# Changing a minibinder for an acyl carrier protein

The target is an acyl carrier protein from Pseudonocardiaceae.

Target sequence: MSPSDDVERTLVQLIAKVSGTDPVALSAGRPLTGLSLRDELDIDSLAMVELTDEIENNYGLTIPEDGLHRLQTFGDVADYLRAAA

Starting binder sequence: SNEEARRRAIAKIESLYQLGLKIAGEYLEEDLRKASSGADRRAAYINFRISLATLETWPRIRIRRALQ

In silico complex, binder last:
């Protein structure tokens, strides 16, 4: 089983958790890679803080602040996690 | 030690809170850049104030959860 498949699946779960949405509904009928976290996945400032917290806890990471500014889409986060994992 | 672990958790939560303040400010600046009306600008400031109010309670809630 490819680790990259696990990363995207995990990220869907974490985004759904902080957004209060159904993970199945989040991913249904659309590719996620290019979706903006703020504008298309509706992750506001608190949700982004909670997402960052959840990601760091799940992966045992500390995401530098400069790195967070470059993580604007679902794919950006997934790529970061694949490189860091 | 348990005390050191607690201090590290609290420091991390405080750092995430500061991050949240920064993100809220960046969203306000973007919203003002995109605003095409006084109503857009008023909504941007209202949303910013709501974000700040929500973020003010988050560290206390999160610290309580981390210490359980």
């Amino acid at each position: 089983m490819s680790p990259s498949d696990d990363v995207e699946r995990t990220l869907v779960q974490l985004i759904a958790k902080v957004s209060g949405t159904d993970p199945v509904a989040l991913s249904a009928g659309r590719p996620l890679t290019g979706l903006s976290l703020r504008d298309e996945l509706d992750i506001d400032s608190l949700a982004m803080v909670e997402l960052t917290d959840e990601i760091e806890n799940n992966y045992g990471l500390t995401i530098p602040e400069d790195g967070l500014h470059r993580l604007q889409t679902f794919g950006d986060v997934a790529d970061y996690l694949r490189a860091a994992a | 030690s348990n005390e050191e672990a607690r201090r590290r958790a609290i420091a991390k939560i405080e750092s995430l809170y500061q991050l949240g303040l920064k993100i809220a400010g960046e969203y306000l600046e973007e919203d003002l850049r995109k605003a095409s009306s006084g109503a857009d600008r008023r909504a941007a400031y209202i949303n910013f104030r709501i974000s700040l109010a929500t973020l003010e309670t988050w560290p206390r809630i999160r610290i309580r959860r981390a210490l359980q």

All structures and binding effects described here come from computation rather than experiment.

## Trial 1: K to Y at position 12

Binder K12 forms a salt bridge with target E56 and hydrogen-bonds to N57. Can an aromatic ring take its place?

Prediction: The modelled interaction gets much weaker, with no reliable placement of the binder. Losing a positive charge beside an acidic surface is the likely cause. The starting design remains the parent sequence, on which changes are made.

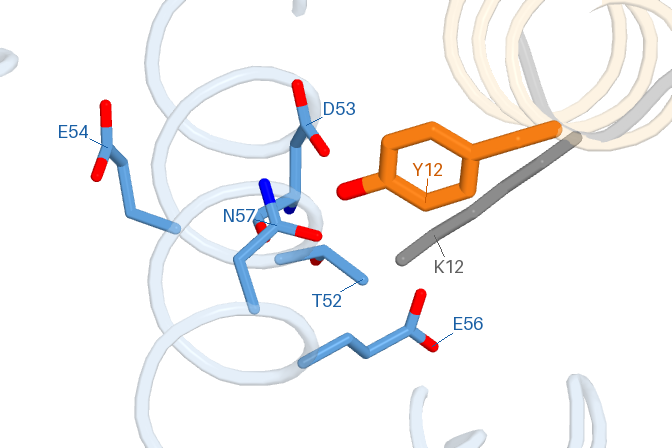
K to Y at position 12, overlaid on the parent's pose near target E56 and N57 (old side chain gray, new orange, target residues blue). In every panel, a dashed line is a polar contact in that particular model; the text counts only contacts that most of the models share.

## Trial 2: Y to W at position 27

Binder Y27 rests against target R38, D44 and S45 and hydrogen-bonds to the I43 backbone. What does a larger ring do?

Prediction: Expected binding is about the same, and the parent sequence stays. W27 reaches target M48 but loses the hydrogen bond, while binder K22 loses its salt bridge to target E65. Gains and losses may cancel.

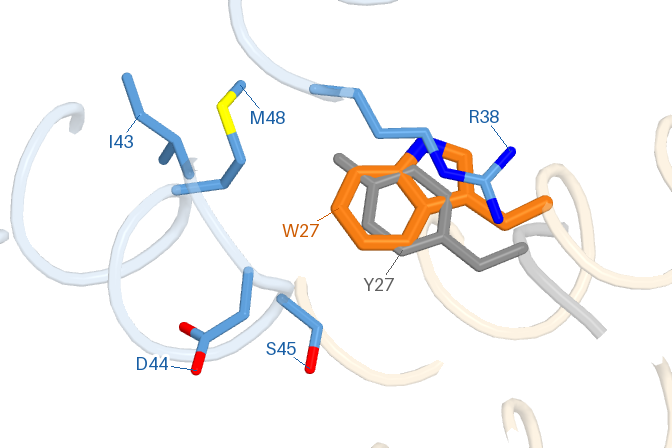
Y to W at position 27, with target R38, D44, S45 and M48.

## Trial 3: Y to R at position 27, T to V at position 54

Binder Y27 lies against target R38, while binder T54 grazes target L46. How does this pair of changes fare?

Prediction: It comes out far behind, without a dependable pose. R27 may be repelled by target R38, though neither change is tested alone.

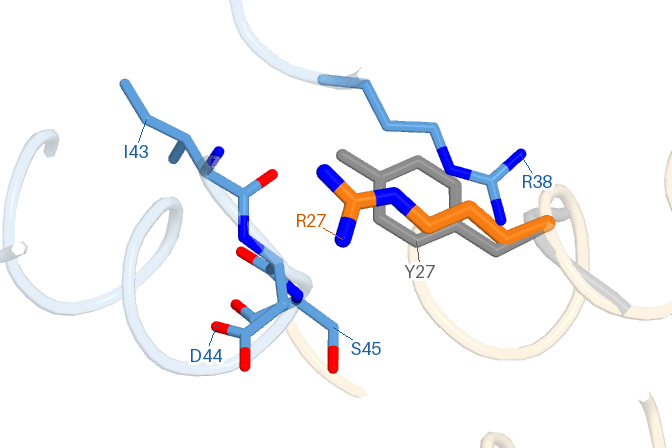
Y to R at position 27, overlaid on the parent's pose near target R38 and D44.

## Trial 4: K to R at position 34, A to E at position 43

Binder K34 only brushes target D39, and binder A43 makes no lasting contact. Do such peripheral positions matter?

Prediction: The changes are predicted to strengthen binding, and both enter the parent sequence. R34 forms a salt bridge with target D39, which may outweigh repulsion from nearby target R38. Binder E43 makes no stable contact, but could still contribute.

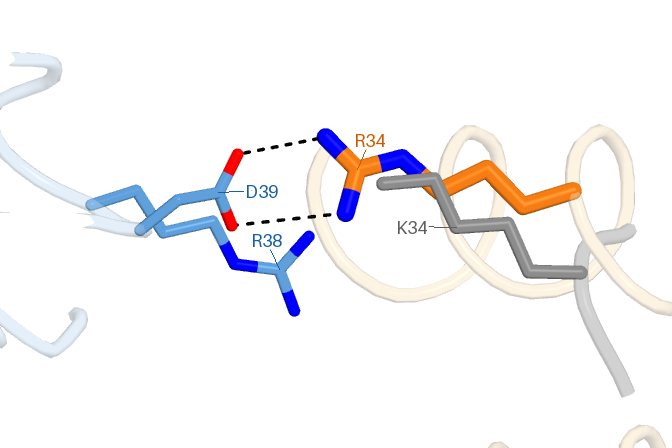
K to R at position 34, with target R38 and D39.

## Trial 5: A to V at position 24

Binder A24 makes glancing contact with target S45. What follows from a little more bulk?

Prediction: The modelled interaction gets stronger, and V24 is carried forward. It still only skims target S45. Binder L16 gains contact with target V49, while binder T54 and L55 lose theirs with target L46. These contacts do not clearly explain the gain.

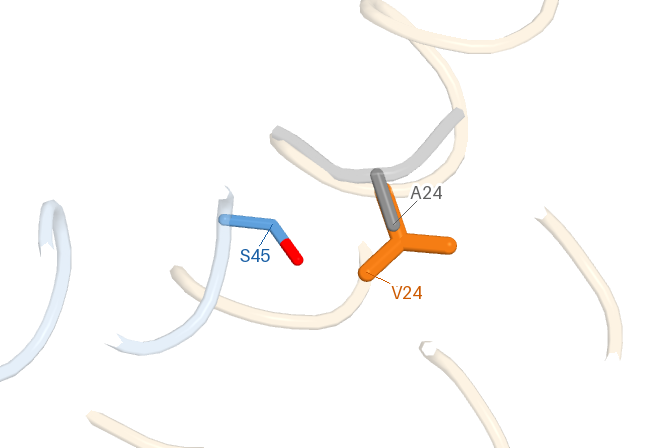
A to V at position 24, with target S45.

## Trial 6: L to Q at position 16, Y to F at position 27

Binder L16 touches target V49 and D53, and binder Y27 hydrogen-bonds to the target's I43 backbone. What if the first position becomes more polar and the second less so?

Prediction: This design comes out ahead and becomes the parent sequence. Q16 hydrogen-bonds to target E56 and N57. F27 loses the I43 bond but adds contact with target M48 and a backbone hydrogen bond to R38. Binder K12 gains hydrogen bonds to target T62 and the L61 backbone. An amide plausibly suits the polar patch, and a plain ring the methionine, but their contributions cannot be separated.

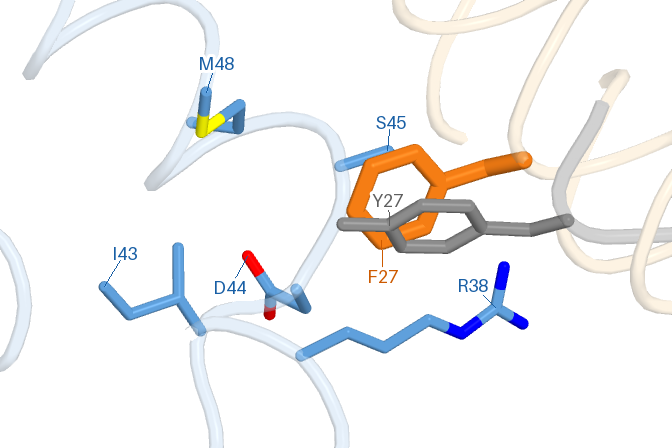
Y to F at position 27, with target R38, I43 and M48.

## Trial 7: Q to R at position 18, E to Y at position 30

Binder Q18 grazes target E65, and binder E30 leans on target R38. Do a positive charge and a ring suit these neighbors?

Prediction: The variant is expected to be a much weaker binder. R18 finds no steady partner, Y30 scarcely meets target R38, and binder F27 loses its backbone hydrogen bond. Removing an acid beside R38 may be partly responsible.

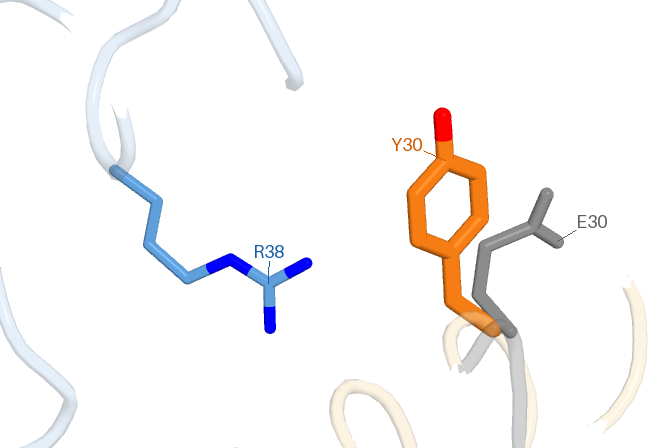
E to Y at position 30 near target R38, with the parent overlaid on the new pose.

## Trial 8: Q to M at position 16, E to P at position 30

Binder Q16 hydrogen-bonds to target E56 and N57, while binder E30 contacts target R38. What happens when both become nonpolar?

Prediction: Modelled binding weakens sharply, and the pose is uncertain. Methionine cannot reproduce the amide's hydrogen bonds, and proline may distort the binder's first helix.

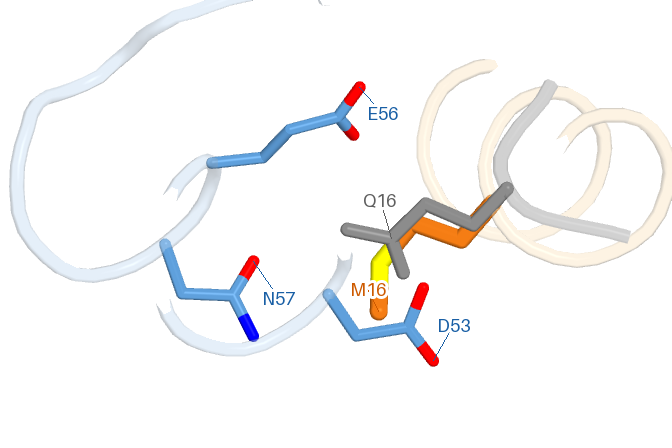
Q to M at position 16, overlaid on the parent's pose near target D53, E56 and N57.

## Trial 9: Q to Y at position 16, T to I at position 54

Binder Q16 sits among target D53, E56 and N57, and binder T54 meets target L46. Are larger side chains useful here?

Prediction: The pair falls far behind the parent sequence. I54 keeps its contact, and Y16 touches target V49 and D53 without glutamine's hydrogen bonds. Binder K12 loses its salt bridge to target E56. The lost polar links probably matter.

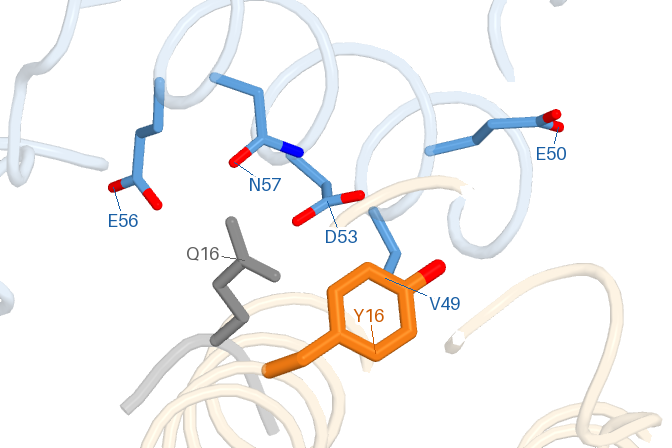
Q to Y at position 16, with target V49, D53, E56 and N57.

## Trial 10: L to I at position 19, I to M at position 23

Binder L19 contacts target E65 and L68, while binder I23 nestles among target M48, V49, T52 and L68. Are similar hydrophobic residues interchangeable?

Prediction: These changes are predicted to weaken binding greatly. I19 retains only target L68, and M23 trades target V49 and T52 for S45. Binder K12 also loses hydrogen bonds, suggesting that side-chain shape affects how the whole helix sits.

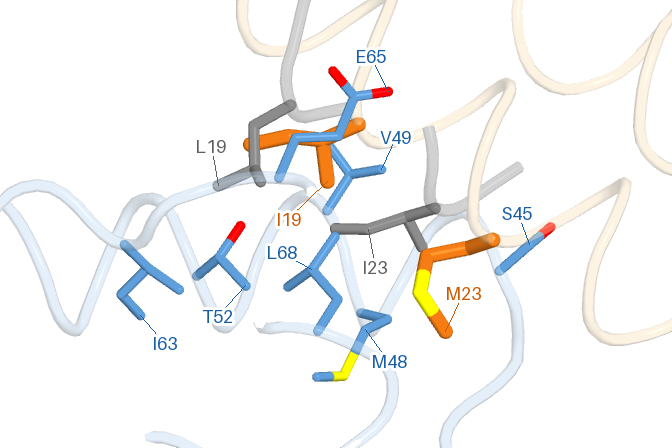
L to I at position 19 and I to M at position 23, with target M48, V49, T52 and L68.

## Trial 11: G to Y at position 20, E to Q at position 30

Binder G20 hardly reaches target V49, and binder E30 adjoins target R38. What comes of adding a ring and removing a charge?

Prediction: The modelled interaction gets weaker. Y20 touches target V49 and hydrogen-bonds to D53, and Q30 hydrogen-bonds to target R38. However, binder Q16 loses its bond to target E56, perhaps because the ring displaces its neighbors.

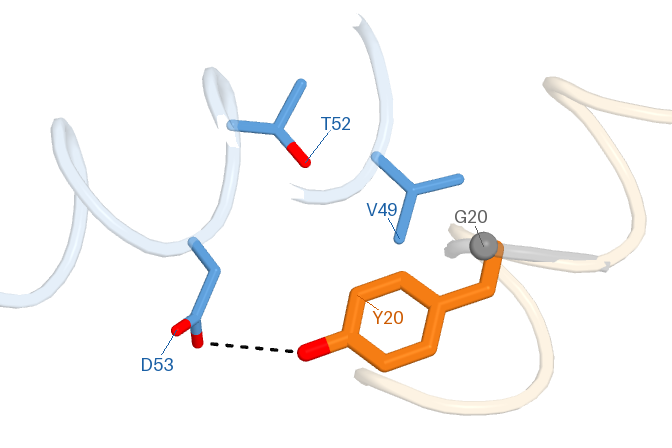
G to Y at position 20, with target V49, T52 and D53.

## Trial 12: Q to F at position 16, S to L at position 51

Binder Q16 hydrogen-bonds to target E56 and N57. Binder S51 hydrogen-bonds to target S45 and touches L46. Can hydrophobic bulk substitute?

Prediction: The variant comes out far behind, with no trustworthy pose. Neither new side chain can make those hydrogen bonds, which may explain the drop.

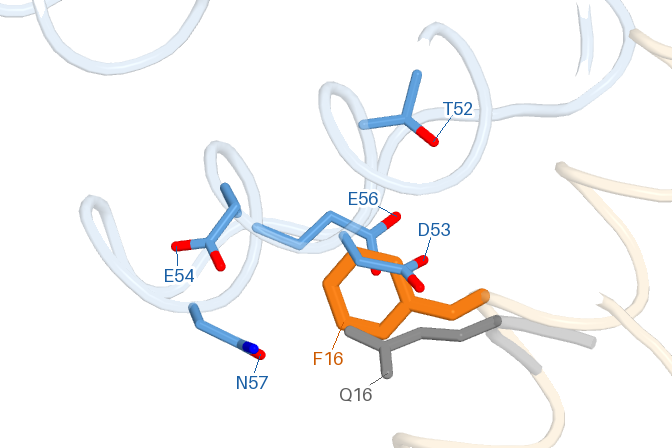
Q to F at position 16, overlaid on the parent's pose near target D53, E56 and N57.

## Trial 13: K to R at position 22, I to V at position 23

Binder K22 and I23 both touch target L68, and I23 also meets target M48, V49 and T52. How do two conservative changes fare?

Prediction: A much weaker binder is expected. R22 gains a salt bridge with target E65, but V23 loses target T52 and L68, and binder K12 loses hydrogen bonds. Valine may be too short to span this patch.

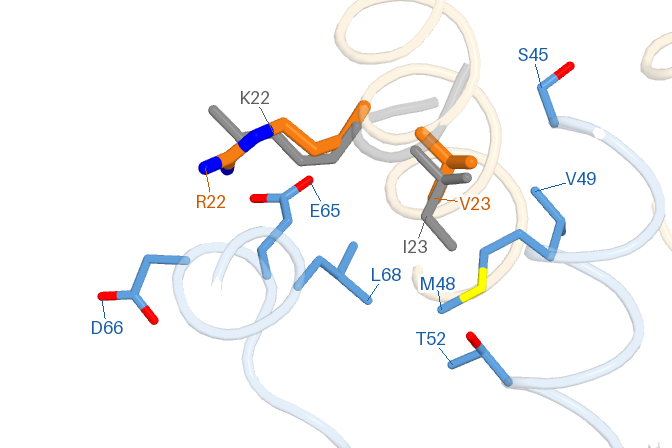
K to R at position 22 and I to V at position 23, with target M48, T52, E65 and L68.

## Trial 14: I to M at position 23, R to K at position 34

Binder I23 covers the patch around target M48, and binder R34 pairs with target D39. Is preserving hydrophobicity and charge enough?

Prediction: The modelled interaction gets far weaker, and no clear pose emerges. Methionine may fit poorly and lysine may give up the salt bridge, as earlier trials suggest.

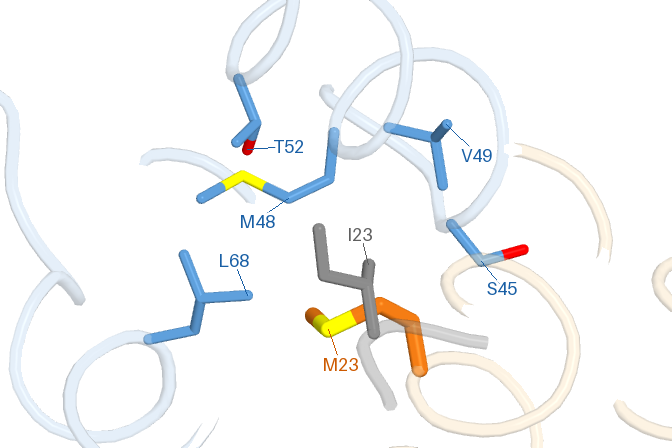
I to M at position 23, with target M48, V49, T52 and L68.

## Trial 15: V to L at position 24, R to A at position 62

Binder V24 skims target S45 and V49, while binder R62 forms a salt bridge with target D53. What if one grows and the other shrinks?

Prediction: The design comes out behind. L24 only brushes target S45, and A62 has no stable partner. Binder K12 switches its salt bridge from target E56 to D53, possibly drawn to the acid left vacant.

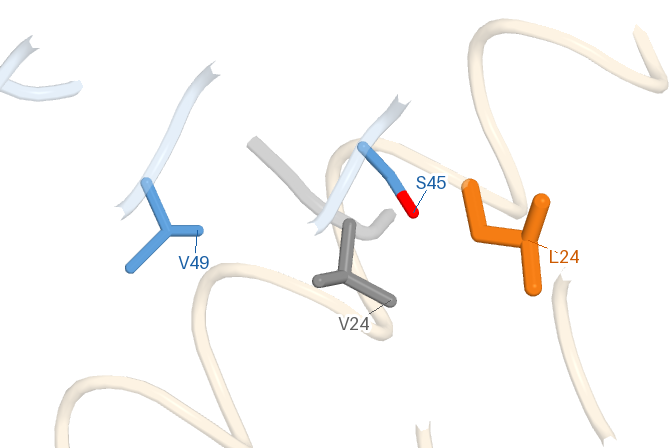
V to L at position 24, with target S45 and V49.

## Trial 16: F to A at position 27

Binder F27 lies against target R38, D44, S45 and M48. Will a methyl group serve?

Prediction: This change is predicted to weaken binding severely, leaving the binder's placement uncertain. Because it is made alone, it points to the ring as an anchor.

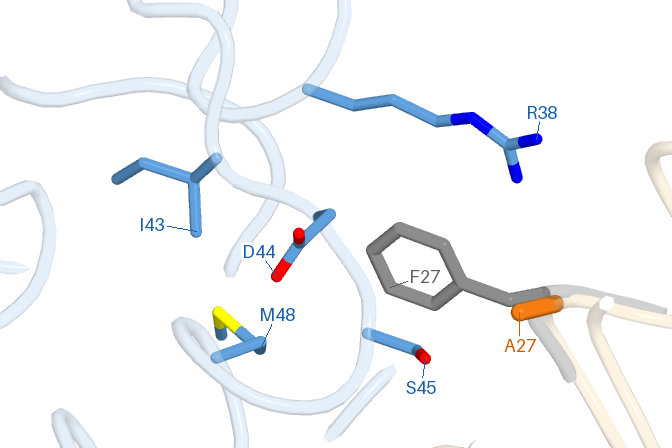
F to A at position 27, overlaid on the parent's pose near target R38, D44, S45 and M48.

## Trial 17: Q to R at position 16, E to Q at position 26

Binder Q16 hydrogen-bonds to target E56 and N57, and binder E26 touches target L68. Does a more positive binder suit this acidic target?

Prediction: The variant lands far behind the parent sequence. R16 forms a salt bridge with target E56, but the bond to N57 disappears, as do binder K12's hydrogen bonds. Q26 merely grazes target H69. One new charge pair apparently cannot repay these losses.

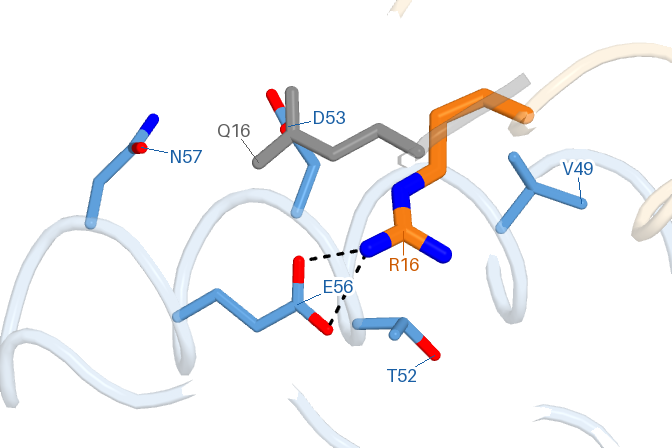
Q to R at position 16, with target D53, E56 and N57.

## What the predictions favor

The best design comes from trial 6 and is expected to bind much more strongly than the start. It carries L to Q at position 16, A to V at position 24, Y to F at position 27, K to R at position 34 and A to E at position 43.

Final sequence: SNEEARRRAIAKIESQYQLGLKIVGEFLEEDLRRASSGADRREAYINFRISLATLETWPRIRIRRALQ

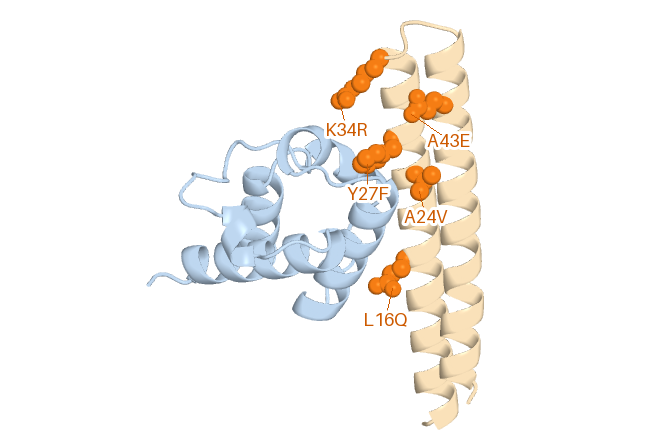
The final complex, with the target pale blue, the binder pale orange and changed side chains as orange spheres.

Along the binder's first helix, the predictions favor a hydrophobic center between polar ends. At one end, positive K12 and the Q16 amide engage the region around target E56. In the center, L19 and I23 cover target L68, V24 is preferred to alanine, and an aromatic ring at position 27 lies between target R38 and M48. At the other end, acidic E30 and D31 face target R38, while R34 pairs with target D39. On the second helix, S51, T54 and W58 contact target L46, and R62 pairs with target D53.

The predictions argue against removing the binder's charge at position 12 or its ring at 27. Paired changes also caution, less conclusively, against replacing Q16 or E30, reshaping I23, adding bulk at position 20 or removing R62. A new contact appears to be a poor trade when it disrupts the hydrogen bonds of binder K12 and Q16.